A binder for this bacterial four-helix bundle protein faces a mixed surface, where leucines and phenylalanines lie among charged side chains. Covering oily groups is favorable, but covering a charge strips away its water, a cost that needs repaying with a hydrogen bond or salt bridge.

Target sequence: MSYEHKDLAQGRWGKLSFLEQMANIGNEVGRALNWRAKQNPVYSQQALERSFELIDLTLDSVKGFARLRELARLREVIADYFLGTNQFGSTERSLRKYFLSFTYAARRNH

Starting nanobody: QVQLQESGGGSVQPGGSLTLSCAASGYKSDLIIEGWFRQAPGKENEGVAAIGRSGGSKTYADSVKGRFTISRDNAKDTVYLRMNSLKPEDTAIYYCASLMGRYRRQPVGWYWGQGTQVTVSS

Folding the sequences together gives this model.
């Protein structure tokens, strides 16, 4: 699915909690990892781009420099892993683990 | 690559005002966030204010809320930091910074200006 999905572009994203936004970003990163493991770089890149679009939506509305710094660092880490030289030393497991806590927290609040 | 040029720094007395400008040139299509950061001698770099690419979302450090205002003039590709009620604690080098996204012609990450000095003293 494209970030250009009309429901998200029409402001539905802003109605989600921060935890829910992070869980959705993690789903796209997970999809990018899954397609990379299956050696399908086209689908991996598409999911990666969706994750960046969602991160950028969250960045545009985030309050406070603590969350801004966290999201900006996350964006750099993901780009480094998929598109760069992995200077941050990420692994598939570390990326999945980072997002797993948000998915759990978002489900607990429902 | 994007190039950032700060201006407007200087010396003022406590309670005074300054407006910093950050002119951006070069390739800007993947801009996500523009902002101001500062570093006082012996202190860590800290975020001061940031504005999203839509121009409506703004973030401020707690220490400057109510005193500083960030804004953007898209026609001039310029971001402003209006600083009012300045205190000696605001003395620092102020850096303009841009967070660039996924554009393939330049690395993802923060791009920085050279900095402009702001000094608040009697």
């Amino acid at each position: 699915m494209s970030y250009e999905h009309k429901d998200l572009a029409q402001g539905r994203w802003g109605k989600l909690s921060f935890l829910e936004q992070m869980a959705n970003i993690g789903n796209e990163v997970g999809r990018a990892l899954n397609w990379r493991a299956k050696q399908n770089p086209v689908y991996s890149q598409q999911a990666l781009e969706r994750s960046f679009e969602l991160i950028d939506l969250t960045l545009d509305s985030v309050k406070g420099f603590a969350r801004l710094r966290e999201l900006a660092r996350l964006r750099e880490v993901i780009a480094d892993y998929f598109l760069g030289t992995n200077q941050f030393g990420s692994t598939e497991r570390s990326l999945r683990k980072y997002f797993l806590s948000f998915t759990y927290a978002a489900r607990r609040n429902h | 690559q994007v190039q950032l040029q700060e201006s407007g720094g200087g010396s003022v007395q406590p309670g005074g005002s300054l407006t910093l400008s950050c002119a951006a040139s070069g390739y800007k299509s993947d801009l996500i966030i523009e902002g101001w950061f500062r570093q006082a001698p012996g202190k860590e770099n800290e975020g001061v204010a940031a504005i999203g690419r839509s121009g409506g979302s703004k973030t401020y450090a707690d220490s400057v809320k109510g005193r500083f205002t960030i804004s953007r003039d898209n026609a001039k590709d310029t971001v402003y930091l209006r600083m009012n009620s300045l205190k000696p604690e605001d003395t620092a080098i102020y850096y303009c910074a841009s967070l660039m996204g996924r554009y393939r012609r330049q690395p993802v990450g923060w791009y920085w200006g050279q900095g402009t000095q702001v000094t608040v003293s009697s």

Every structure and binding effect here is computed, not measured. Numbering is sequential along each chain rather than by an antibody scheme, and residues belong to the binder unless marked as the target's. CDR1 to CDR3 are the binding loops, and the reference is the best design so far.

## Candidate 1

In CDR2, Ser57 hydrogen-bonds to the backbone of target Asp60, while Lys58 has no steady partner. Can I order serine 57 to lysine with lysine 58 to glutamine without worrying about losing binding?

Prediction: No, binding likely drops. The complex is too uncertain to show why.

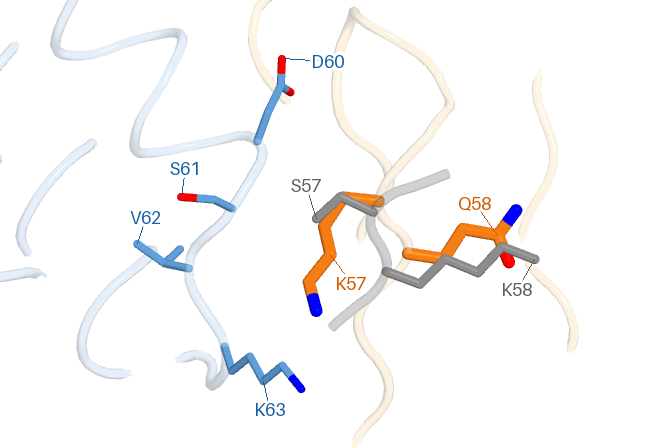
Serine 57 to lysine and lysine 58 to glutamine near target Asp60 to Lys63, with old side chains gray, new ones orange and the target blue. Throughout, dashed lines are the polar contacts of just the one model drawn; the text goes by what most predictions agree on, which may be fewer bonds.

## Candidate 2

Gly52 grazes target Asp60. In CDR3, Val108 rests on target Ala79, and Trp110 on target Leu68 and Ala72. Do glycine 52 to glutamine, valine 108 to tyrosine and tryptophan 110 to tyrosine disrupt association?

Prediction: Yes, association is disrupted. No reliable binding geometry emerges to suggest a cause.

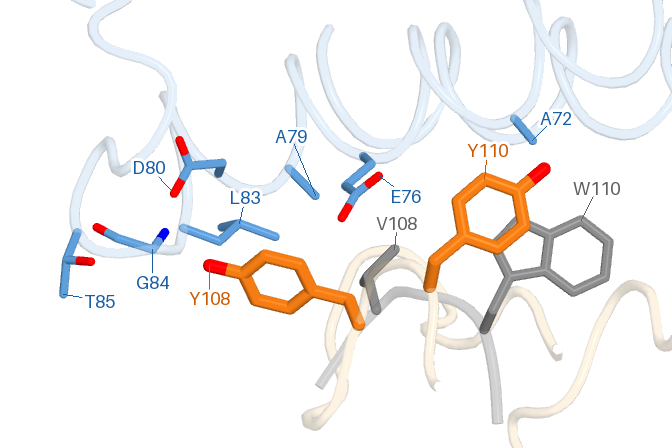
Valine 108 and tryptophan 110, each to tyrosine, near target Ala72, Glu76 and Ala79.

## Candidate 3

Neither Gly55 in CDR2 nor Arg105 in CDR3 holds a steady contact. I need a binder at least as good as the reference. Does glycine 55 to serine with arginine 105 to leucine clear that bar?

Prediction: Yes, and far surpasses it, so both edits carry forward. Ser55 hydrogen-bonds to the side chain and backbone of target Asp60, while neighboring bonds rearrange toward target Lys63. Leu105 has no steady partner here, making serine the likelier contributor, though neither edit is tested alone.

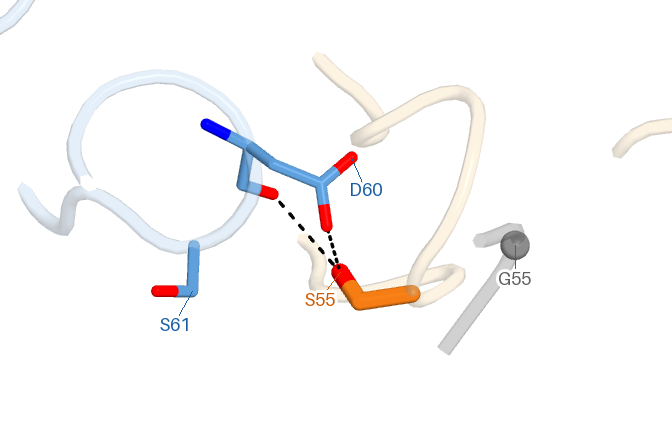
Glycine 55 to serine beside target Asp60 and Ser61, with the old binder overlaid on the new pose.

## Candidate 4

Arg53 in CDR2 bonds to target Asp60 through its backbone, and Val108 now lies against target Arg75 and Glu76. What are arginine 53 to alanine and valine 108 to leucine likely to do to binding?

Prediction: Likely enhance it, and both are kept. Ala53 preserves the backbone bond, suggesting that the long side chain is dispensable. Leu108 covers target Ala72 and Arg75, whose hydrocarbon stem may suit an oily neighbor.

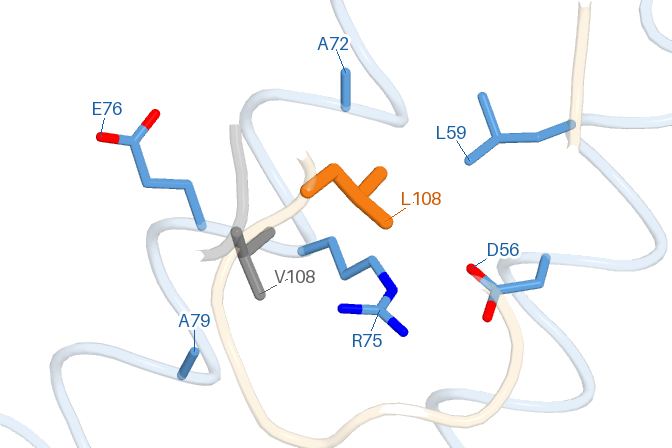
Valine 108 to leucine near target Ala72, Arg75 and Glu76.

## Candidate 5

Ile33 in CDR1 touches target Leu59 and Leu68, Arg104's backbone bonds to target Arg75, and Leu108 covers target Ala72 and Arg75. Can I safely order isoleucine 33 to valine, arginine 104 to lysine and leucine 108 to phenylalanine?

Prediction: Yes, binding should improve, and all three join the reference. Val33 retains target Leu68, Lys104 forms a salt bridge with target Glu49, and Phe108 spans target Leu59, Ala72, Arg75 and Glu76. The broad ring plausibly fills this patch better.

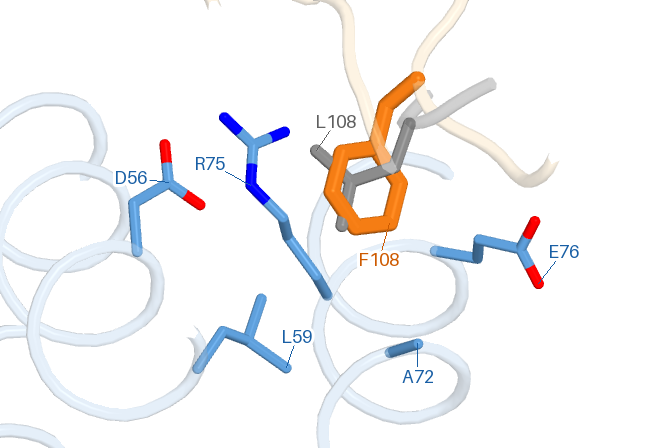
Leucine 108 to phenylalanine among target Leu59, Ala72, Arg75 and Glu76.

## Candidate 6

In CDR3, Gly101 brushes target Arg75 and Lys104 pairs with target Glu49. Do glycine 101 to arginine and lysine 104 to isoleucine disrupt association?

Prediction: No, association is about the same, and the reference stays. Ile104 lies on target Glu49, Phe52 and Glu53. Arg101 pairs with target Asp56 but approaches the positive target Arg75, so gains and costs may cancel.

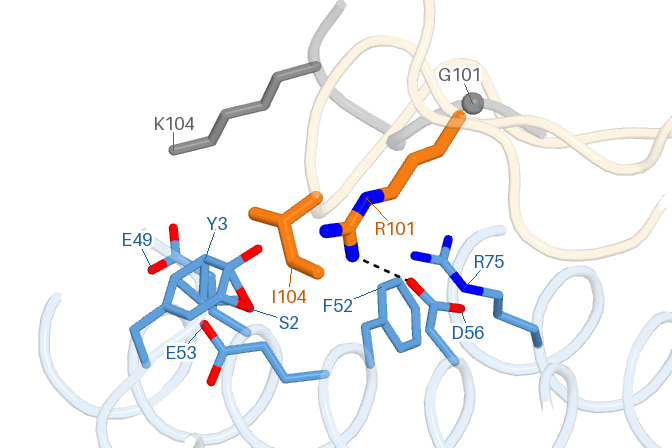
Lysine 104 to isoleucine and glycine 101 to arginine near target Phe52, Asp56 and Arg75, with the old binder overlaid.

## Candidate 7

Gly52 skims target Asp60, and Leu99 in CDR3 contacts target Leu59 and Ala72. Does glycine 52 to serine with leucine 99 to tryptophan at least match the reference?

Prediction: No, it falls far short. Ser52 bonds to target Asp60 and Trp99 additionally reaches target Arg75, but the backbones of binder residues 53 to 55 all release that aspartate. Added bulk at either site may displace CDR2.

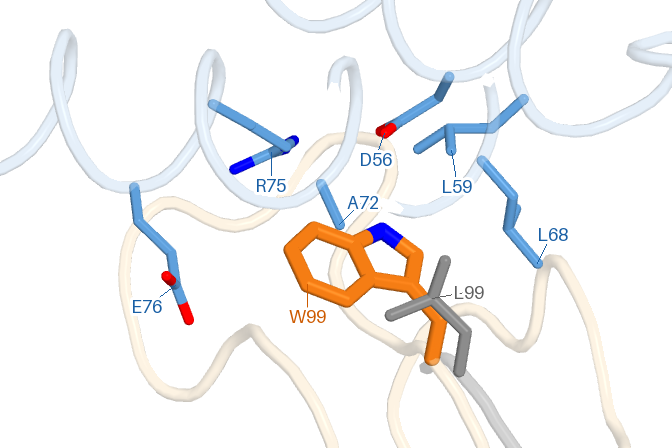
Leucine 99 to tryptophan near target Leu59, Ala72 and Arg75.

## Candidate 8

Ser57 hydrogen-bonds to target Ser61 and Lys63, Lys58's backbone bonds to that same lysine, and Tyr103 in CDR3 hardly reaches target Arg75. What are serine 57 to threonine, lysine 58 to threonine and tyrosine 103 to glycine likely to do to binding?

Prediction: Likely enhance it, so all three carry forward. Both threonines give up those bonds, though Thr57 nestles against target Ser61 and Lys63. The backbones of Gly103 and Gly101 bond to target Asp56 and Arg75, respectively. Glycine's flexibility may let CDR3 settle closer.

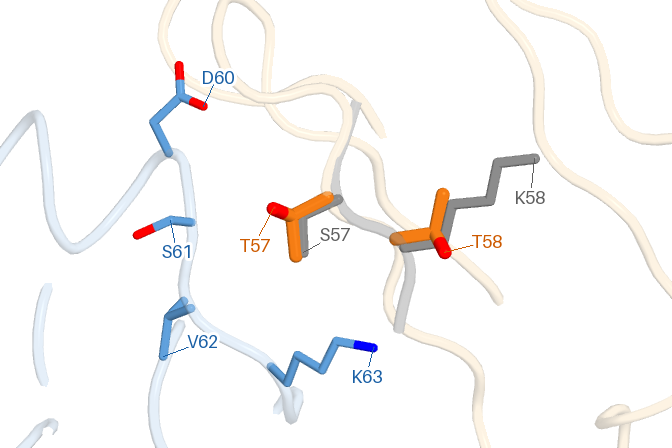
Serine 57 and lysine 58, each to threonine, near target Ser61 and Lys63.

## Candidate 9

Gly101 bonds to target Arg75, and Phe108 covers the patch around target Ala72. Leu105 now sits against target Gln45, Leu48, Glu49, Phe52 and Leu83. Can I order glycine 101 to threonine, leucine 105 to threonine and phenylalanine 108 to leucine without losing binding?

Prediction: No, binding likely drops. Thr101 loses the backbone bond, Thr105 leaves target Gln45 and Leu48, and Leu108 leaves target Leu59 and Glu76. Reduced hydrophobic burial is a plausible cause.

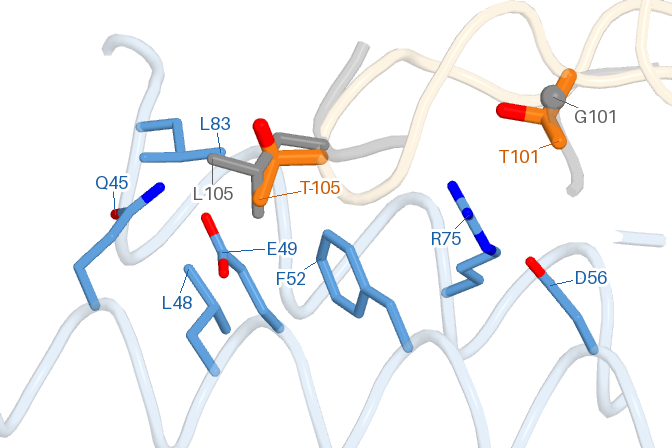
Leucine 105 and glycine 101, each to threonine, near target Leu48, Phe52 and Arg75.

## Candidate 10

Target Asp60 holds the binder's Ser54 by a backbone bond and its Arg102 by a salt bridge. Leu105 covers the patch around target Phe52. Do serine 54 to asparagine, arginine 102 to tryptophan and leucine 105 to aspartate disrupt association?

Prediction: Yes, association is disrupted. Asn54 adds a bond to target Asp60, but Trp102 forfeits the salt bridge and Asp105 finds no stable partner. Those losses probably outweigh the gain.

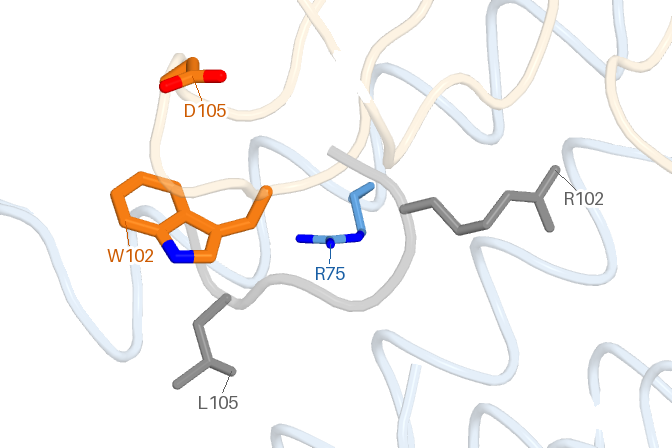
Leucine 105 to aspartate and arginine 102 to tryptophan with target Arg75, the old binder overlaid.

## Candidate 11

Gly101 bonds to target Arg75, while Leu105 and Phe108 occupy their oily patches. Is a variant with glycine 101 to arginine, leucine 105 to glutamate and phenylalanine 108 to tyrosine at least as good as the reference?

Prediction: No, it falls short. Arg101 pairs with target Asp56, but Glu105 disengages and Tyr108 shifts to target Glu76 and Ala79. A carboxylate and a hydroxyl may be too costly to bury in these patches.

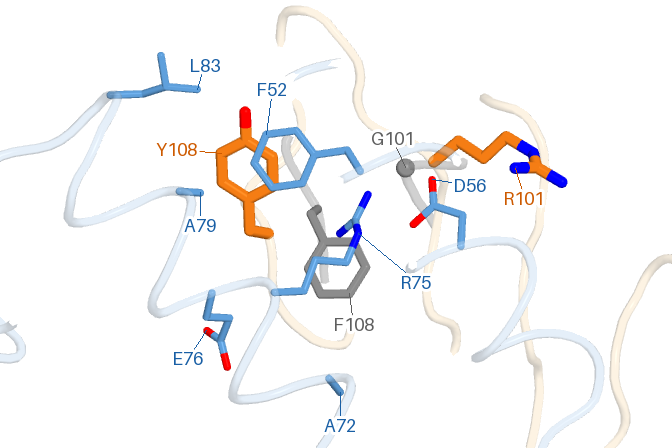
Phenylalanine 108 to tyrosine and glycine 101 to arginine near target Asp56, Glu76 and Ala79.

## Candidate 12

Ile32 in CDR1 touches target Asp56, Leu59 and Asp60, and Leu105 lies by target Phe52. What are isoleucine 32 to valine and leucine 105 to aspartate likely to do to binding?

Prediction: Likely diminish it. The shorter Val32 misses target Asp60, and Asp105 leaves its patch, perhaps preferring water and repelled by target Glu49.

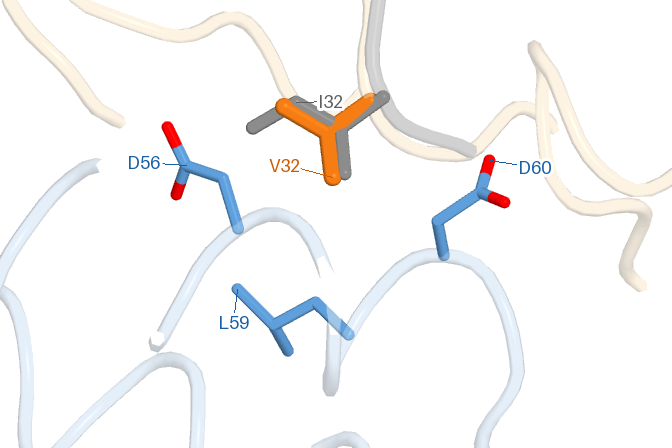
Isoleucine 32 to valine beside target Asp56, Leu59 and Asp60.

## Candidate 13

The backbones of Ser54 and Gly103 bond to target Asp60 and Asp56, respectively, and Phe108 reaches from target Leu59 to Glu76. Can I order serine 54 to isoleucine, glycine 103 to isoleucine and phenylalanine 108 to asparagine without worry?

Prediction: No, binding likely drops sharply. Ile54 keeps its bond, Ile103 trades its own for contact with target Phe52 and Arg75, and Asn108 retains only target Glu76. Losing the ring while stiffening the loop may explain the fall.

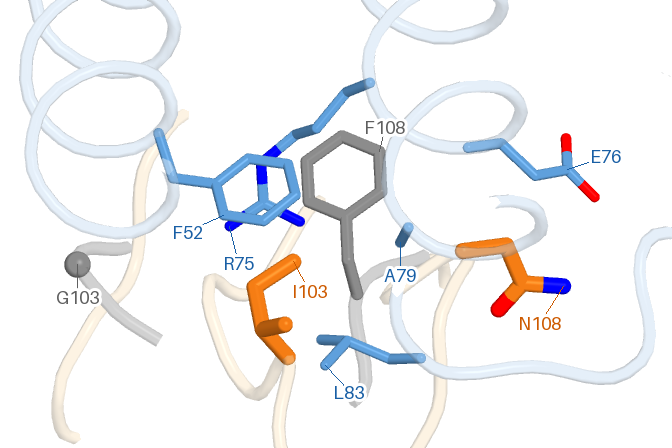
Phenylalanine 108 to asparagine and glycine 103 to isoleucine near target Phe52, Arg75 and Glu76, with the old binder overlaid.

## Candidate 14

Asp30 in CDR1 has no lasting contact, Gln106 in CDR3 touches target Leu83, and Phe108 fills its patch. Do aspartate 30 to glycine, glutamine 106 to serine and phenylalanine 108 to leucine disrupt association?

Prediction: Yes, association weakens. Ser106 gains a backbone bond to target Arg75 but leaves target Leu83, and Leu108 misses target Glu76. The smaller side chains probably cover too little surface.

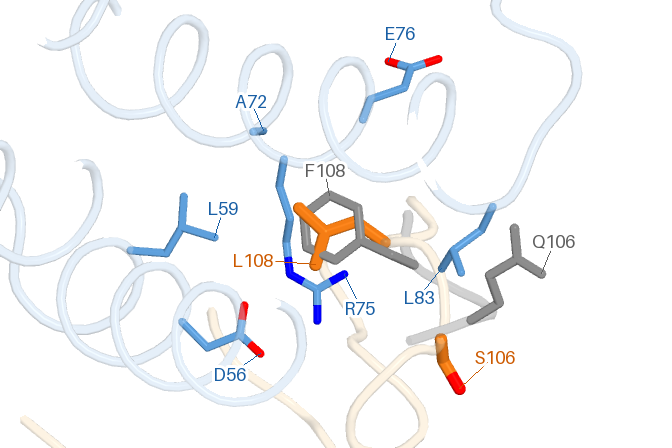
Phenylalanine 108 to leucine and glutamine 106 to serine near target Arg75, Glu76 and Leu83.

## Candidate 15

Arg102 pairs with target Asp60, and Phe108 extends to target Glu76. Does arginine 102 to serine with phenylalanine 108 to leucine clear the bar set by the reference?

Prediction: No, it falls short. Ser102 has no steady partner, and Leu108 again misses target Glu76. Either loss could be responsible.

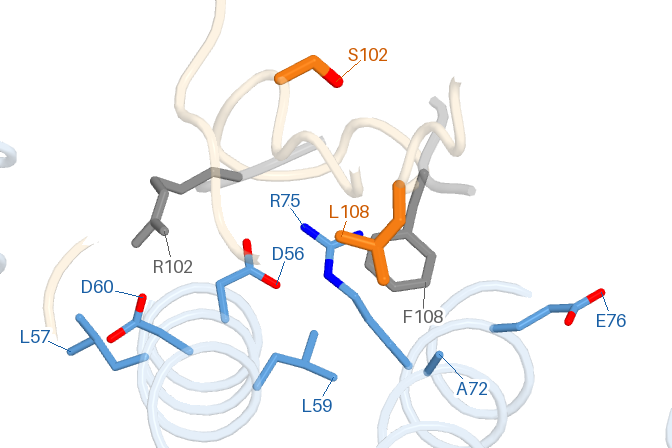
Phenylalanine 108 to leucine and arginine 102 to serine near target Leu59, Asp60 and Glu76.

## Candidate 16

Gly52 grazes target Asp60, Thr59 in CDR2 bonds to the backbone of target Val62 and Gly64, and Gly101 bonds to target Arg75. What are glycine 52 to lysine, threonine 59 to alanine and glycine 101 to phenylalanine likely to do to binding?

Prediction: Likely diminish it greatly. The binder cannot be placed reliably, so crowding and the missing threonine hydroxyl are only possible causes.

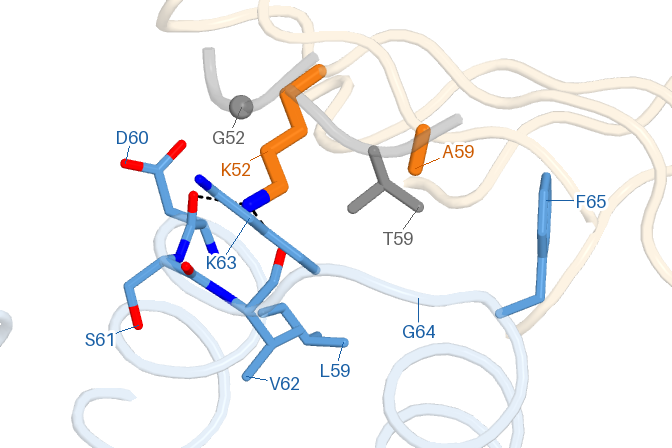
Threonine 59 to alanine and glycine 52 to lysine near target Leu59 to Phe65.

## Candidate 17

Ala50 in CDR2 rests on target Phe65, Gly52 brushes target Asp60, and Lys104's backbone bonds to target Arg75. Can I order alanine 50 to serine, glycine 52 to threonine and lysine 104 to asparagine without losing binding?

Prediction: No, binding likely drops steeply. Ser50 keeps its contact, and Asn104 meets target Phe52 and Arg75. Thr52 engages target Asp60 as Ser54 and Ser55 lose their backbone bonds to it, hinting that a side chain at 52 disturbs the loop.

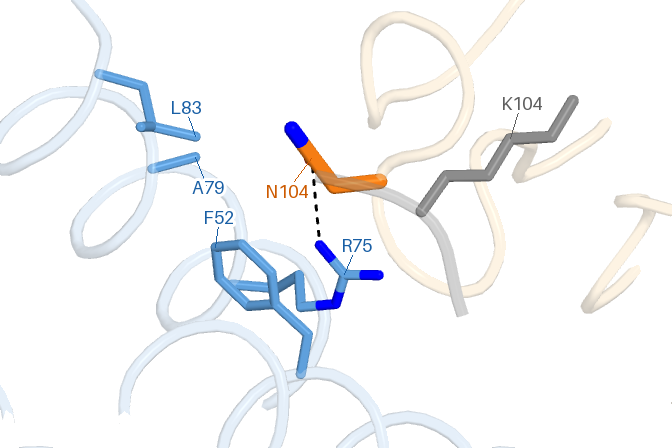
Lysine 104 to asparagine near target Phe52 and Arg75.

## What this target wants

The best design is candidate 8, which includes the edits of candidates 3, 4 and 5. It has a confidently modelled interface and is predicted to bind far better than the start.

Final sequence: QVQLQESGGGSVQPGGSLTLSCAASGYKSDLIVEGWFRQAPGKENEGVAAIGASSGTTTYADSVKGRFTISRDNAKDTVYLRMNSLKPEDTAIYYCASLMGRGKLQPFGWYWGQGTQVTVSS

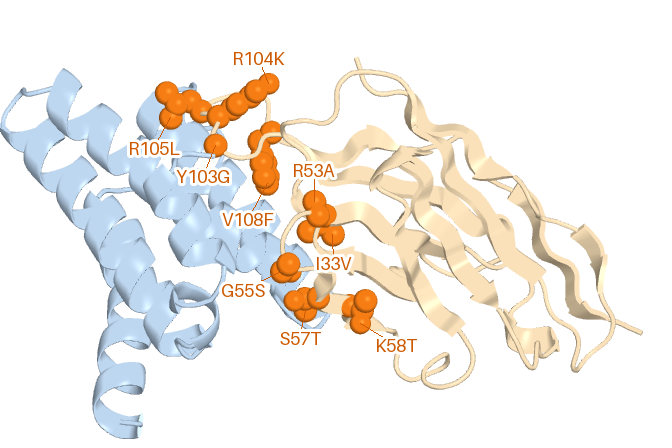
The final complex, with the target pale blue, the binder pale orange and side chains that differ from the start as orange spheres.

The predictions favor surrounding target Asp60 with the binder's backbone at 53 to 55, a small hydroxyl at 55 and a positive Arg102. Alongside, Ile32 covers target Leu59, Thr59 bonds to the target's loop, and glycines at 101 and 103 offer backbone bonds to target Arg75 and Asp56. For the oily patches, they favor leucine at 105 and phenylalanine at 108.

They disfavor polar or acidic replacements for Leu105, smaller or more polar replacements for Phe108, and removing Arg102. Every candidate that adds a side chain at Gly52 also fares worse. Because the edits come in groups, these preferences are inferences from recurring patterns.